# Reading an antibody interface with a cyanobacterial protein

The target, a cyanobacterial protein or one domain of it: MLTSLLEQQWEGKYVLTLSFDSPFISLETWQEKQEKIAKFFGPDLEVNISQPQEKVVLINLISQLALP

The starting antibody Fv, with heavy and light chains: VH: QVQLVQSGAEVKKPGSSVKVSCKASGGFLGLYAYGWVRQAPGQGLEWVGSVALVYGDANYARKFQGRVTITADKSSNIAYMELTSLRFEDTAVYYCARSLYFFLRDIEGLFFYIITVWGQGTTVTVSS VL: QSALTQPPSASGSPGQSVTISCTGTYNDVGRYNSVSWYQQHAGKVPKLMIFETSKRHSGVPDRFSGSKSGNTASLTVSGLQAEDEADYYCSSAEDDGRSLVFGGGTKLTVL

The two are predicted to dock like this:
């Protein structure tokens, strides 16, 4: 279940961090879906999936700022 | 701090068209959809539609299909909504909306649609 | 097009709790956690309060809480204050995976 949204900007990149409570779905299962997640947002997005603590999954969505 | 800055108020006659703009200060973000929610005087919020920036596909509420076109110009960071064949009931404030959405049903936590930023609104008045 | 049903009004006295319901179907409210709640003060733009049924957006006081049971989502405002007087809208992702729907809105009056 999605629990938080954090928007940040680092070094010309936009980072959206999605935090999930994942008591029943393993990190491995989330990582198996990483390609689907990346395809949903398209080729300009870097997706990083991690588990900072038990039953918590983070998805970092990293986008380059497309400044004209 | 992201802002959505919309074009000014419009007064239009029935049968005409209106095109409302919305500029994303700080630029578009490819992970979002940009769209429109309207509110007629004294009425509730009504979703009109949105455009996903990455693939450029637009989705519209059924009642507006055939009359609305939502587009985005990535080079200018401006989204547009054009509504045609205007009627008196189209009189409303039209809000630009930046939405985070995800529709991957095979991952329960990734089925959501959240409006994270709202524009200031553009009043469209349809009057004879 | 499915609709979310909200009571048109709700009221409470300062310090009390008020609950606003949002009823949909299994495919929009019951199955997923996609319900959000927006607050709109008179003459102002809407503001995100609750997302994913129960999660407070940044800066939202913890006296605002969300839950659901079956096909009904609920917004509860505890410790009611005068500034809570506003219109409240629920929303959900539609089962078509492409669109959003709003409830009709609830005018909350602080007595």
């Amino acid at each position: 279940m999605l629990t938080s949204l954090l928007e940040q900007q680092w070094e010309g990149k936009y980072v959206l961090t999605l935090s999930f409570d994942s008591p029943f779905i393993s990190l491995e299962t989330w990582q198996e879906k990483q390609e689907k997640i990346a395809k949903f947002f398209g080729p300009d997005l870097e997706v990083n999936i991690s588990q900072p603590q038990e039953k918590v999954v983070l998805i970092n969505l990293i986008s380059q700022l497309a400044l004209p | 701090q992201v802002q959505l800055v919309q074009s000014g108020a419009e007064v239009k006659k029935p049968g005409s068209s209106v095109k409302v703009s919305c500029k994303a200060s700080g630029g578009f973000l490819g992970l979002y959809a940009y769209g429109w929610v309207r509110q007629a005087p004294g009425q509730g919020l009504e979703w009109v539609g949105s455009v996903a920036l990455v693939y450029g596909d637009a989705n519209y509420a059924r009642k507006f299909q055939g009359r609305v076109t939502i587009t985005a110009d990535k080079s200018s960071n401006i989204a547009y909504m054009e509504l045609t064949s205007l009627r008196f009931e189209d009189t409303a404030v039209y809000y630009c909306a930046r939405s985070l959405y995800f529709f991957l049903r095979d991952i329960e936590g990734l089925f959501f649609y959240i409006i994270t930023v709202w524009g200031q609104g553009t009043t469209v008045t349809v009057s004879s | 097009q499915s609709a979310l049903t909200q009571p048109p009004s709700a009221s409470g006295s300062p310090g009390q709790s008020v609950t606003i319901s949002c009823t949909g179907t299994y495919n929009d409210v019951g199955r997923y956690n996609s319900v959000s709640w927006y607050q709109q003060h008179a003459g102002k733009v809407p503001k995100l309060m609750i997302f994913e049924t129960s999660k407070r957006h940044s800066g939202v006081p913890d006296r605002f809480s969300g839950s659901k049971s079956g096909n009904t989502a609920s917004l509860t405002v505890s410790g009611l204050q005068a500034e809570d007087e506003a219109d409240y809208y629920c929303s959900s992702a539609e089962d078509d995976g492409r669109s959003l729907v709003f409830g009709g809105g609830t005018k909350l009056t602080v007595l």

The site is largely hydrophobic. It spans strand residues such as Leu2, Tyr14, Leu16 and Phe20, and a helical face bearing Trp30, Ile37, Phe40 and Phe41, with Lys33 and Lys36 alongside. Antibody residues are marked heavy or light and numbered sequentially along each chain; all others are the target's.

The structures and binding effects here are a model's presumably reasonable guesses, not measurements. Each design is compared with the incumbent, the best so far.

## 1. Heavy 29 and 107

What happens with serine in place of heavy Leu29 and leucine in place of heavy Ile107? Predicted affinity falls. The small serine only grazes Tyr14, against which leucine packed. Heavy 107 still meets Trp30, Lys33 and Ile37, but heavy Leu110 loses Ile37. Thinner hydrophobic packing may be the cost.

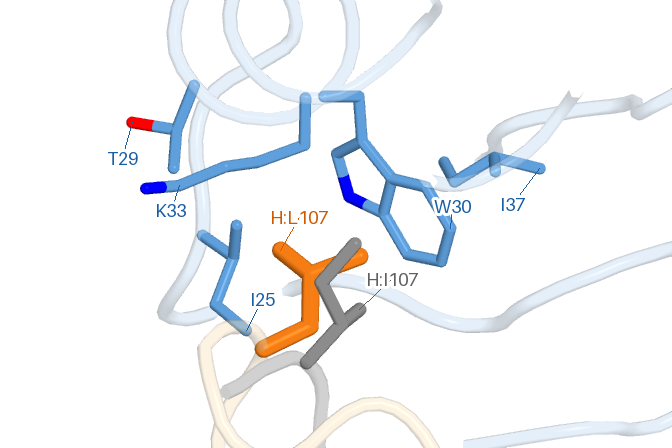
Leucine in place of heavy Ile107 near Trp30, Lys33 and Ile37, with the old side chain gray, the new orange and the target blue. Only one of the repeated predictions is pictured each time, with dashes for its possible hydrogen bonds; the text goes by what most predictions agree on, which may be fewer bonds.

## 2. Heavy 103 and 106

How about lysine in place of heavy Phe103 and glutamate in place of heavy Asp106? This design comes out ahead in the prediction and becomes the incumbent. Heavy 103 gives up only a glancing touch on Phe40. The longer glutamate keeps the salt bridge to Lys36 and packs along Lys33 instead of pairing with its charge. Heavy Leu104 also reaches Lys33, so added packing may contribute.

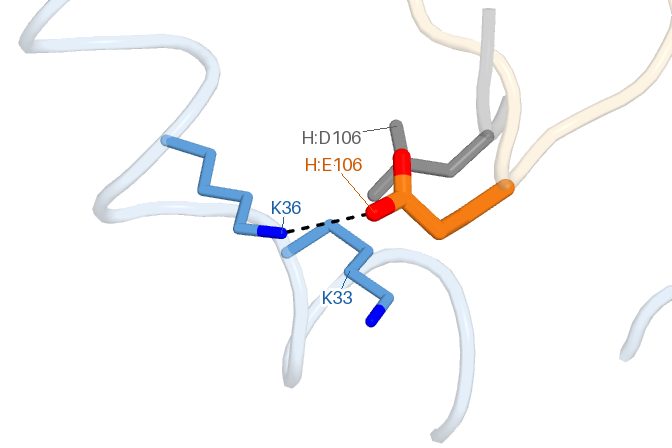
Glutamate in place of heavy Asp106, beside Lys33 and Lys36.

## 3. Heavy 109 and light 54

What follows from alanine in place of heavy Gly109 and threonine in place of light Ser54? The result is inferior by the score. Both positions lose faint contact with Met1, and heavy Leu31 leaves Leu45. Such small changes explain little.

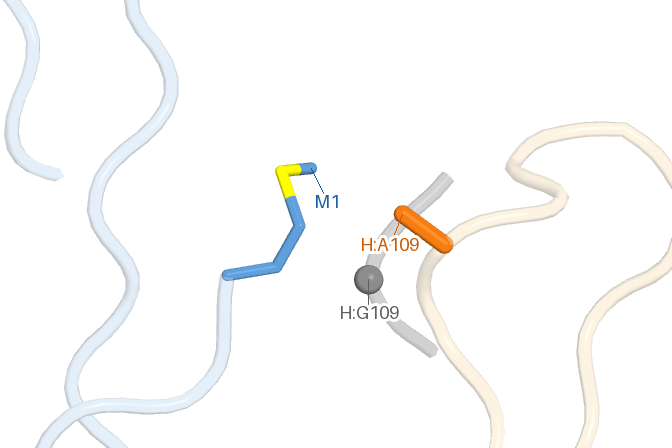
Alanine in place of heavy Gly109, with Met1.

## 4. Heavy 27 and 112

Suppose we put alanine in place of heavy Gly27 and tryptophan in place of heavy Phe112? Predicted affinity falls sharply. Heavy 27 loses a slight touch on Ala66, while tryptophan keeps Leu2 and Phe20 and adds Leu18. The contacts do not explain the drop, though the larger ring may be hard to accommodate.

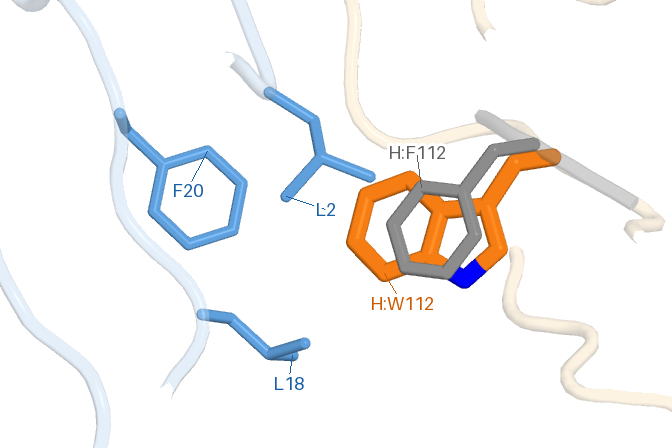
Tryptophan in place of heavy Phe112, among Leu2, Leu18 and Phe20.

## 5. Heavy 27 and 110

What of valine in place of heavy Gly27 and isoleucine in place of heavy Leu110? The prediction is about level, and the incumbent stays. Valine merely brushes the target's tail, and isoleucine packs on Phe20 and Trp30 as leucine did. Since heavy 27 seems to accept valine, suspicion in the previous design shifts toward tryptophan.

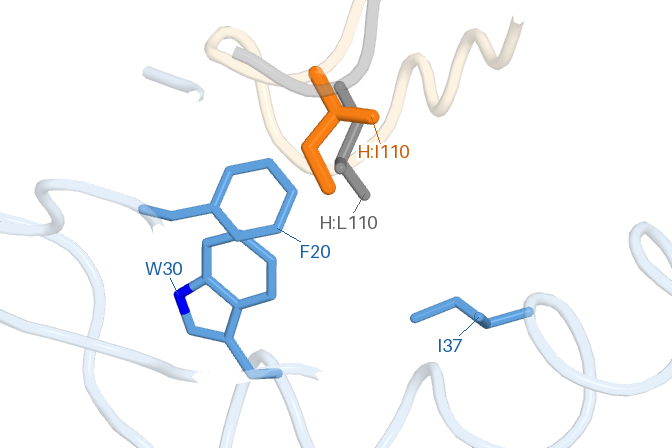
Isoleucine in place of heavy Leu110, with Phe20, Trp30 and Ile37.

## 6. Heavy 32 and light 55

How does the antibody fare with valine in place of heavy Tyr32 and methionine in place of light Lys55? It comes out behind in the prediction. Valine, short and without a hydroxyl, loses both the hydrogen bond and the packing with Tyr14. Methionine retains Thr3 but drops Met1. Heavy Arg98 gains a hydrogen bond to Tyr14, apparently too little to compensate.

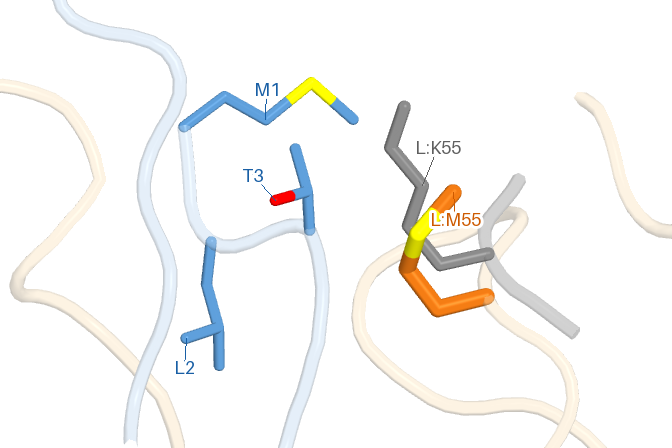
Methionine in place of light Lys55, near Met1, Leu2 and Thr3.

## 7. Heavy 26 and 107

What about alanine in place of heavy Gly26 and methionine in place of heavy Ile107? Predicted affinity falls. Alanine stays peripheral, and methionine adds Ile37 to the existing contacts with Trp30 and Lys33, so lost packing is no clear explanation. With leucine also in a losing design, heavy 107 may prefer isoleucine's more constrained shape.

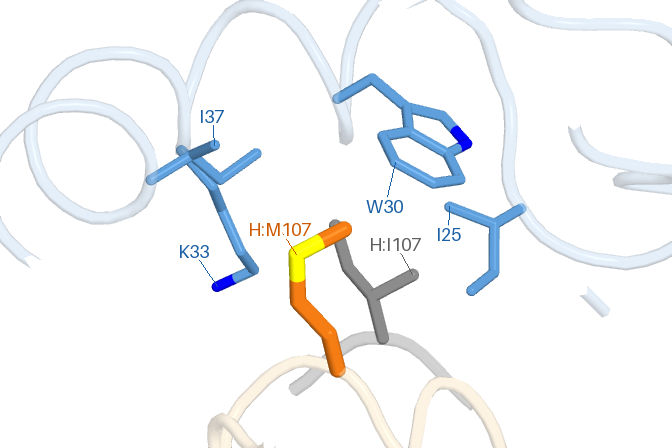
Methionine in place of heavy Ile107, with Ile25, Trp30, Lys33 and Ile37.

## 8. Heavy 28 and 54

Where do tyrosine in place of heavy Phe28 and alanine in place of heavy Val54 lead? The design is superior by the score, and both mutations carry forward. Phenylalanine hardly reached Ala66, whereas tyrosine settles against Tyr14, Ser63 and Leu67; its hydroxyl may suit this partly polar edge. Alanine loosens its hold on Phe41 and Gly42, while heavy Tyr55 gains Gly42 and Pro43. Either mutation could be responsible.

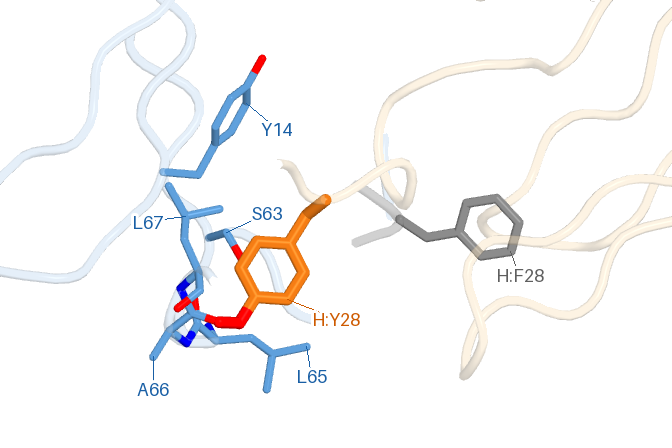
Tyrosine in place of heavy Phe28, near Tyr14, Ser63 and Leu67.

## 9. Heavy 28 and 104, light 51 and 98

What comes of methionine in place of heavy Tyr28, alanine in place of heavy Leu104, histidine in place of light Phe51 and leucine in place of light Arg98? The design lands far behind in the prediction. Heavy 28 disengages, and alanine cannot reach Lys33, Lys36 or Ile37. Histidine keeps Leu2 and trades Thr3 and Ser4 for Leu5, while light 98 stops brushing Phe40. The losses are too scattered to blame on one mutation.

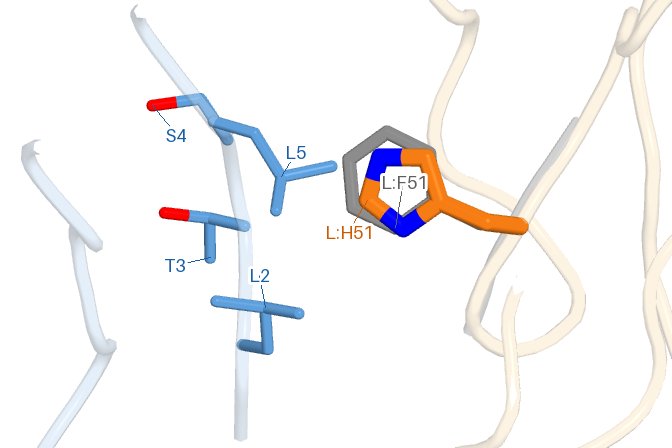
Histidine in place of light Phe51, along Leu2, Thr3, Ser4 and Leu5.

## 10. Heavy 31 and 112, light 55 and 99

What happens with isoleucine in place of both heavy Leu31 and heavy Phe112, serine in place of light Lys55 and valine in place of light Ser99? Predicted affinity rises, and all four enter the incumbent. The isoleucines keep their predecessors' partners: Tyr14, Leu16, Phe41, Leu45 and Leu61 for heavy 31, and Leu2 and Phe20 for heavy 112. Light 99 remains out of contact.

Serine adds a hydrogen bond to the Leu2 backbone. Elsewhere, heavy Tyr55 bonds to the Phe40 backbone and heavy Phe102 reaches Phe20. Together these suggest a closer fit, without singling out a cause.

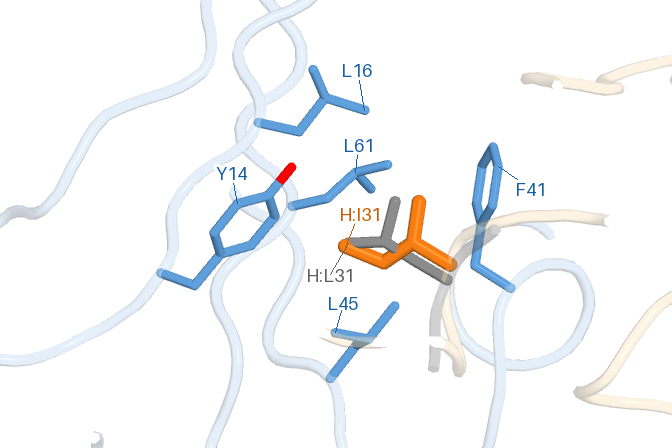
Isoleucine in place of heavy Leu31, among Tyr14, Leu16, Phe41, Leu45 and Leu61.

## 11. Heavy 112 and light 54

How do leucine in place of heavy Ile112 and valine in place of light Ser54 compare? They come out behind in the prediction. Leucine holds Leu2 but loses Phe20, which heavy Phe102 also releases, so shape may matter even at equal size. Valine, like threonine earlier, loses the faint touch on Met1.

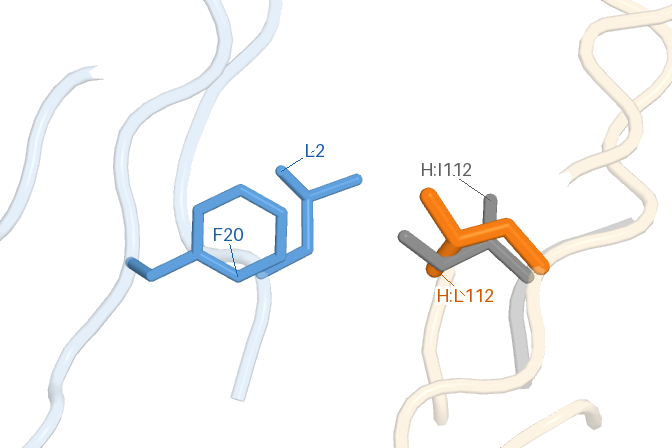
Leucine in place of heavy Ile112, with Leu2 and Phe20.

## 12. Heavy 31 and 106

What if we put valine in place of heavy Ile31 and arginine in place of heavy Glu106? The design is far inferior by the score. The shorter valine keeps only Phe41 and Leu61. Arginine forfeits the Lys36 salt bridge and brings positive charge close to Lys33. Lost packing and repulsion are both plausible costs.

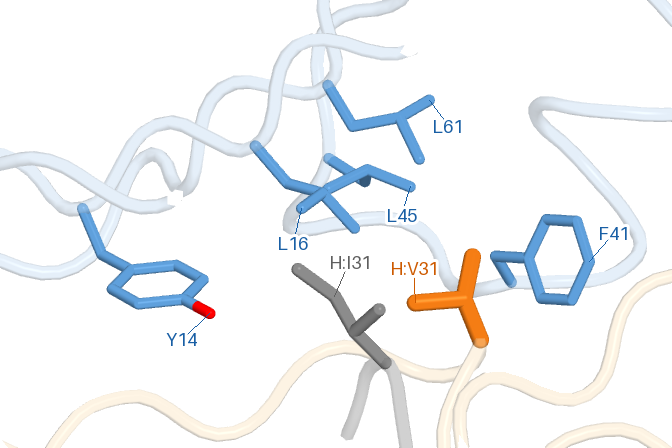
Valine in place of heavy Ile31, with Tyr14, Leu16, Phe41, Leu45 and Leu61.

## 13. Heavy 31 and 104

What of leucine in place of heavy Ile31 and alanine in place of heavy Leu104? Predicted affinity falls steeply. Leucine now reaches only Phe41 and Leu45, though it covered the whole patch in an earlier incumbent, so its fit seems to depend on its surroundings. Alanine again leaves Ile37, a loss shared with design 9.

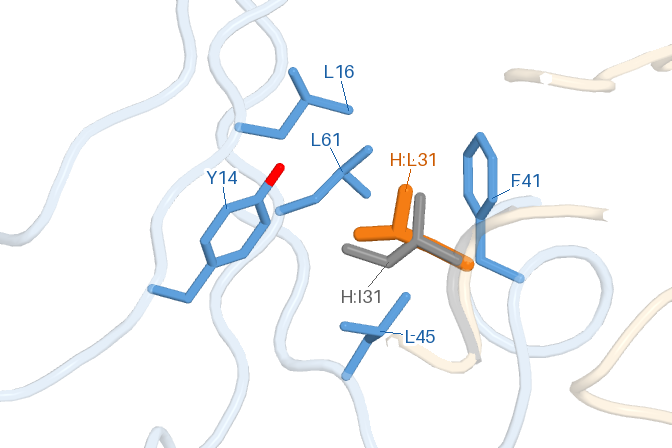
Leucine in place of heavy Ile31, near Tyr14, Leu16, Phe41, Leu45 and Leu61.

## 14. Heavy 110 and 112

What results from methionine in place of heavy Leu110 and tyrosine in place of heavy Ile112? The design finishes far behind in the prediction. Both positions keep their partners, but heavy Ile31 loses Tyr14 and Leu45, and heavy Tyr55 loses its bond to Phe40. As with tryptophan, a bulky, polar-tipped ring at heavy 112 may unsettle the fit, though methionine could contribute.

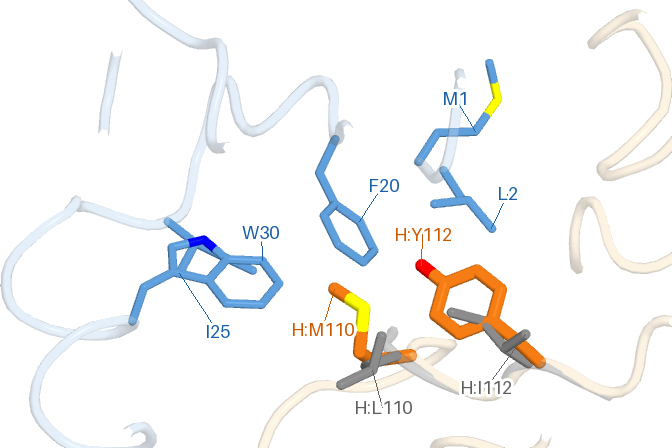
Tyrosine in place of heavy Ile112 and methionine in place of heavy Leu110, with Leu2, Phe20 and Trp30.

## 15. Heavy 104 and light 55

And phenylalanine in place of heavy Leu104, with glycine in place of light Ser55? Predicted affinity falls a long way. The ring keeps Ile37 and adds Phe40, but heavy Tyr101 loses Phe40 and heavy Leu100 loses Phe41, perhaps through crowding. Glycine gives up the Leu2 backbone bond and only skims Thr3.

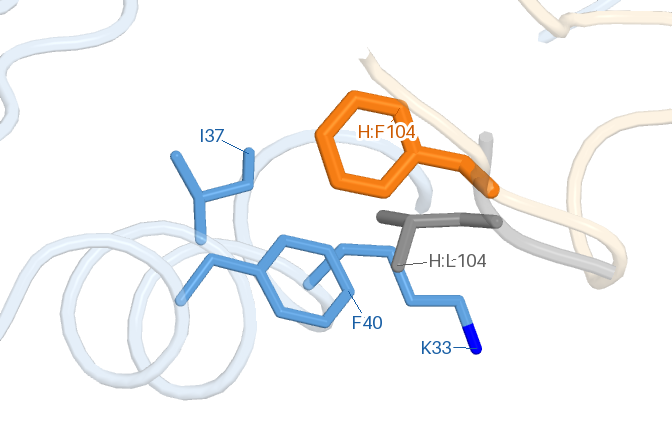
Phenylalanine in place of heavy Leu104, beside Lys33, Ile37 and Phe40.

## What the target wants

Design 10 is the best overall, combining its mutations with those of designs 2 and 8. It comes out far ahead of the start in the prediction, with a confidently modelled interface.

Its sequence: VH: QVQLVQSGAEVKKPGSSVKVSCKASGGYLGIYAYGWVRQAPGQGLEWVGSVALAYGDANYARKFQGRVTITADKSSNIAYMELTSLRFEDTAVYYCARSLYFKLREIEGLFIYIITVWGQGTTVTVSS VL: QSALTQPPSASGSPGQSVTISCTGTYNDVGRYNSVSWYQQHAGKVPKLMIFETSSRHSGVPDRFSGSKSGNTASLTVSGLQAEDEADYYCSSAEDDGRVLVFGGGTKLTVL

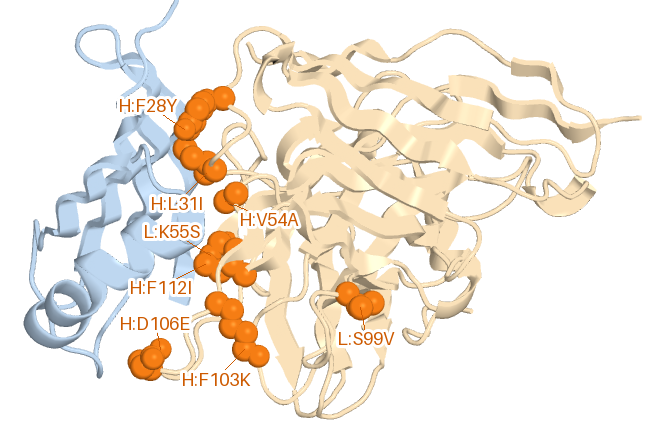
The final complex, with the target pale blue, the antibody pale orange and side chains that differ from the start as orange spheres.

The predictions favor a hydrophobic core of well-fitted side chains: isoleucine at heavy 31, 107 and 112, leucine at heavy 104, and leucine or isoleucine at heavy 110. Heavy Leu100, Tyr101 and Phe102, never varied, cover Phe40 and Phe41 between them, while light Phe51 lies along the first strand.

Around this core, they favor an acid at heavy 106 facing Lys36, tyrosines at heavy 28 and 32 near Ser63 and Tyr14, and serine at light 55 for the Leu2 backbone. Heavy Arg98 pairs with Glu7, and heavy Tyr55 bonds to the Lys39 and Phe40 backbone.

Although mutations were never tested singly, the predictions argue against positive charge at heavy 106, tryptophan or tyrosine at heavy 112, shrinking heavy 31 or 32, alanine or phenylalanine at heavy 104, and glycine at light 55.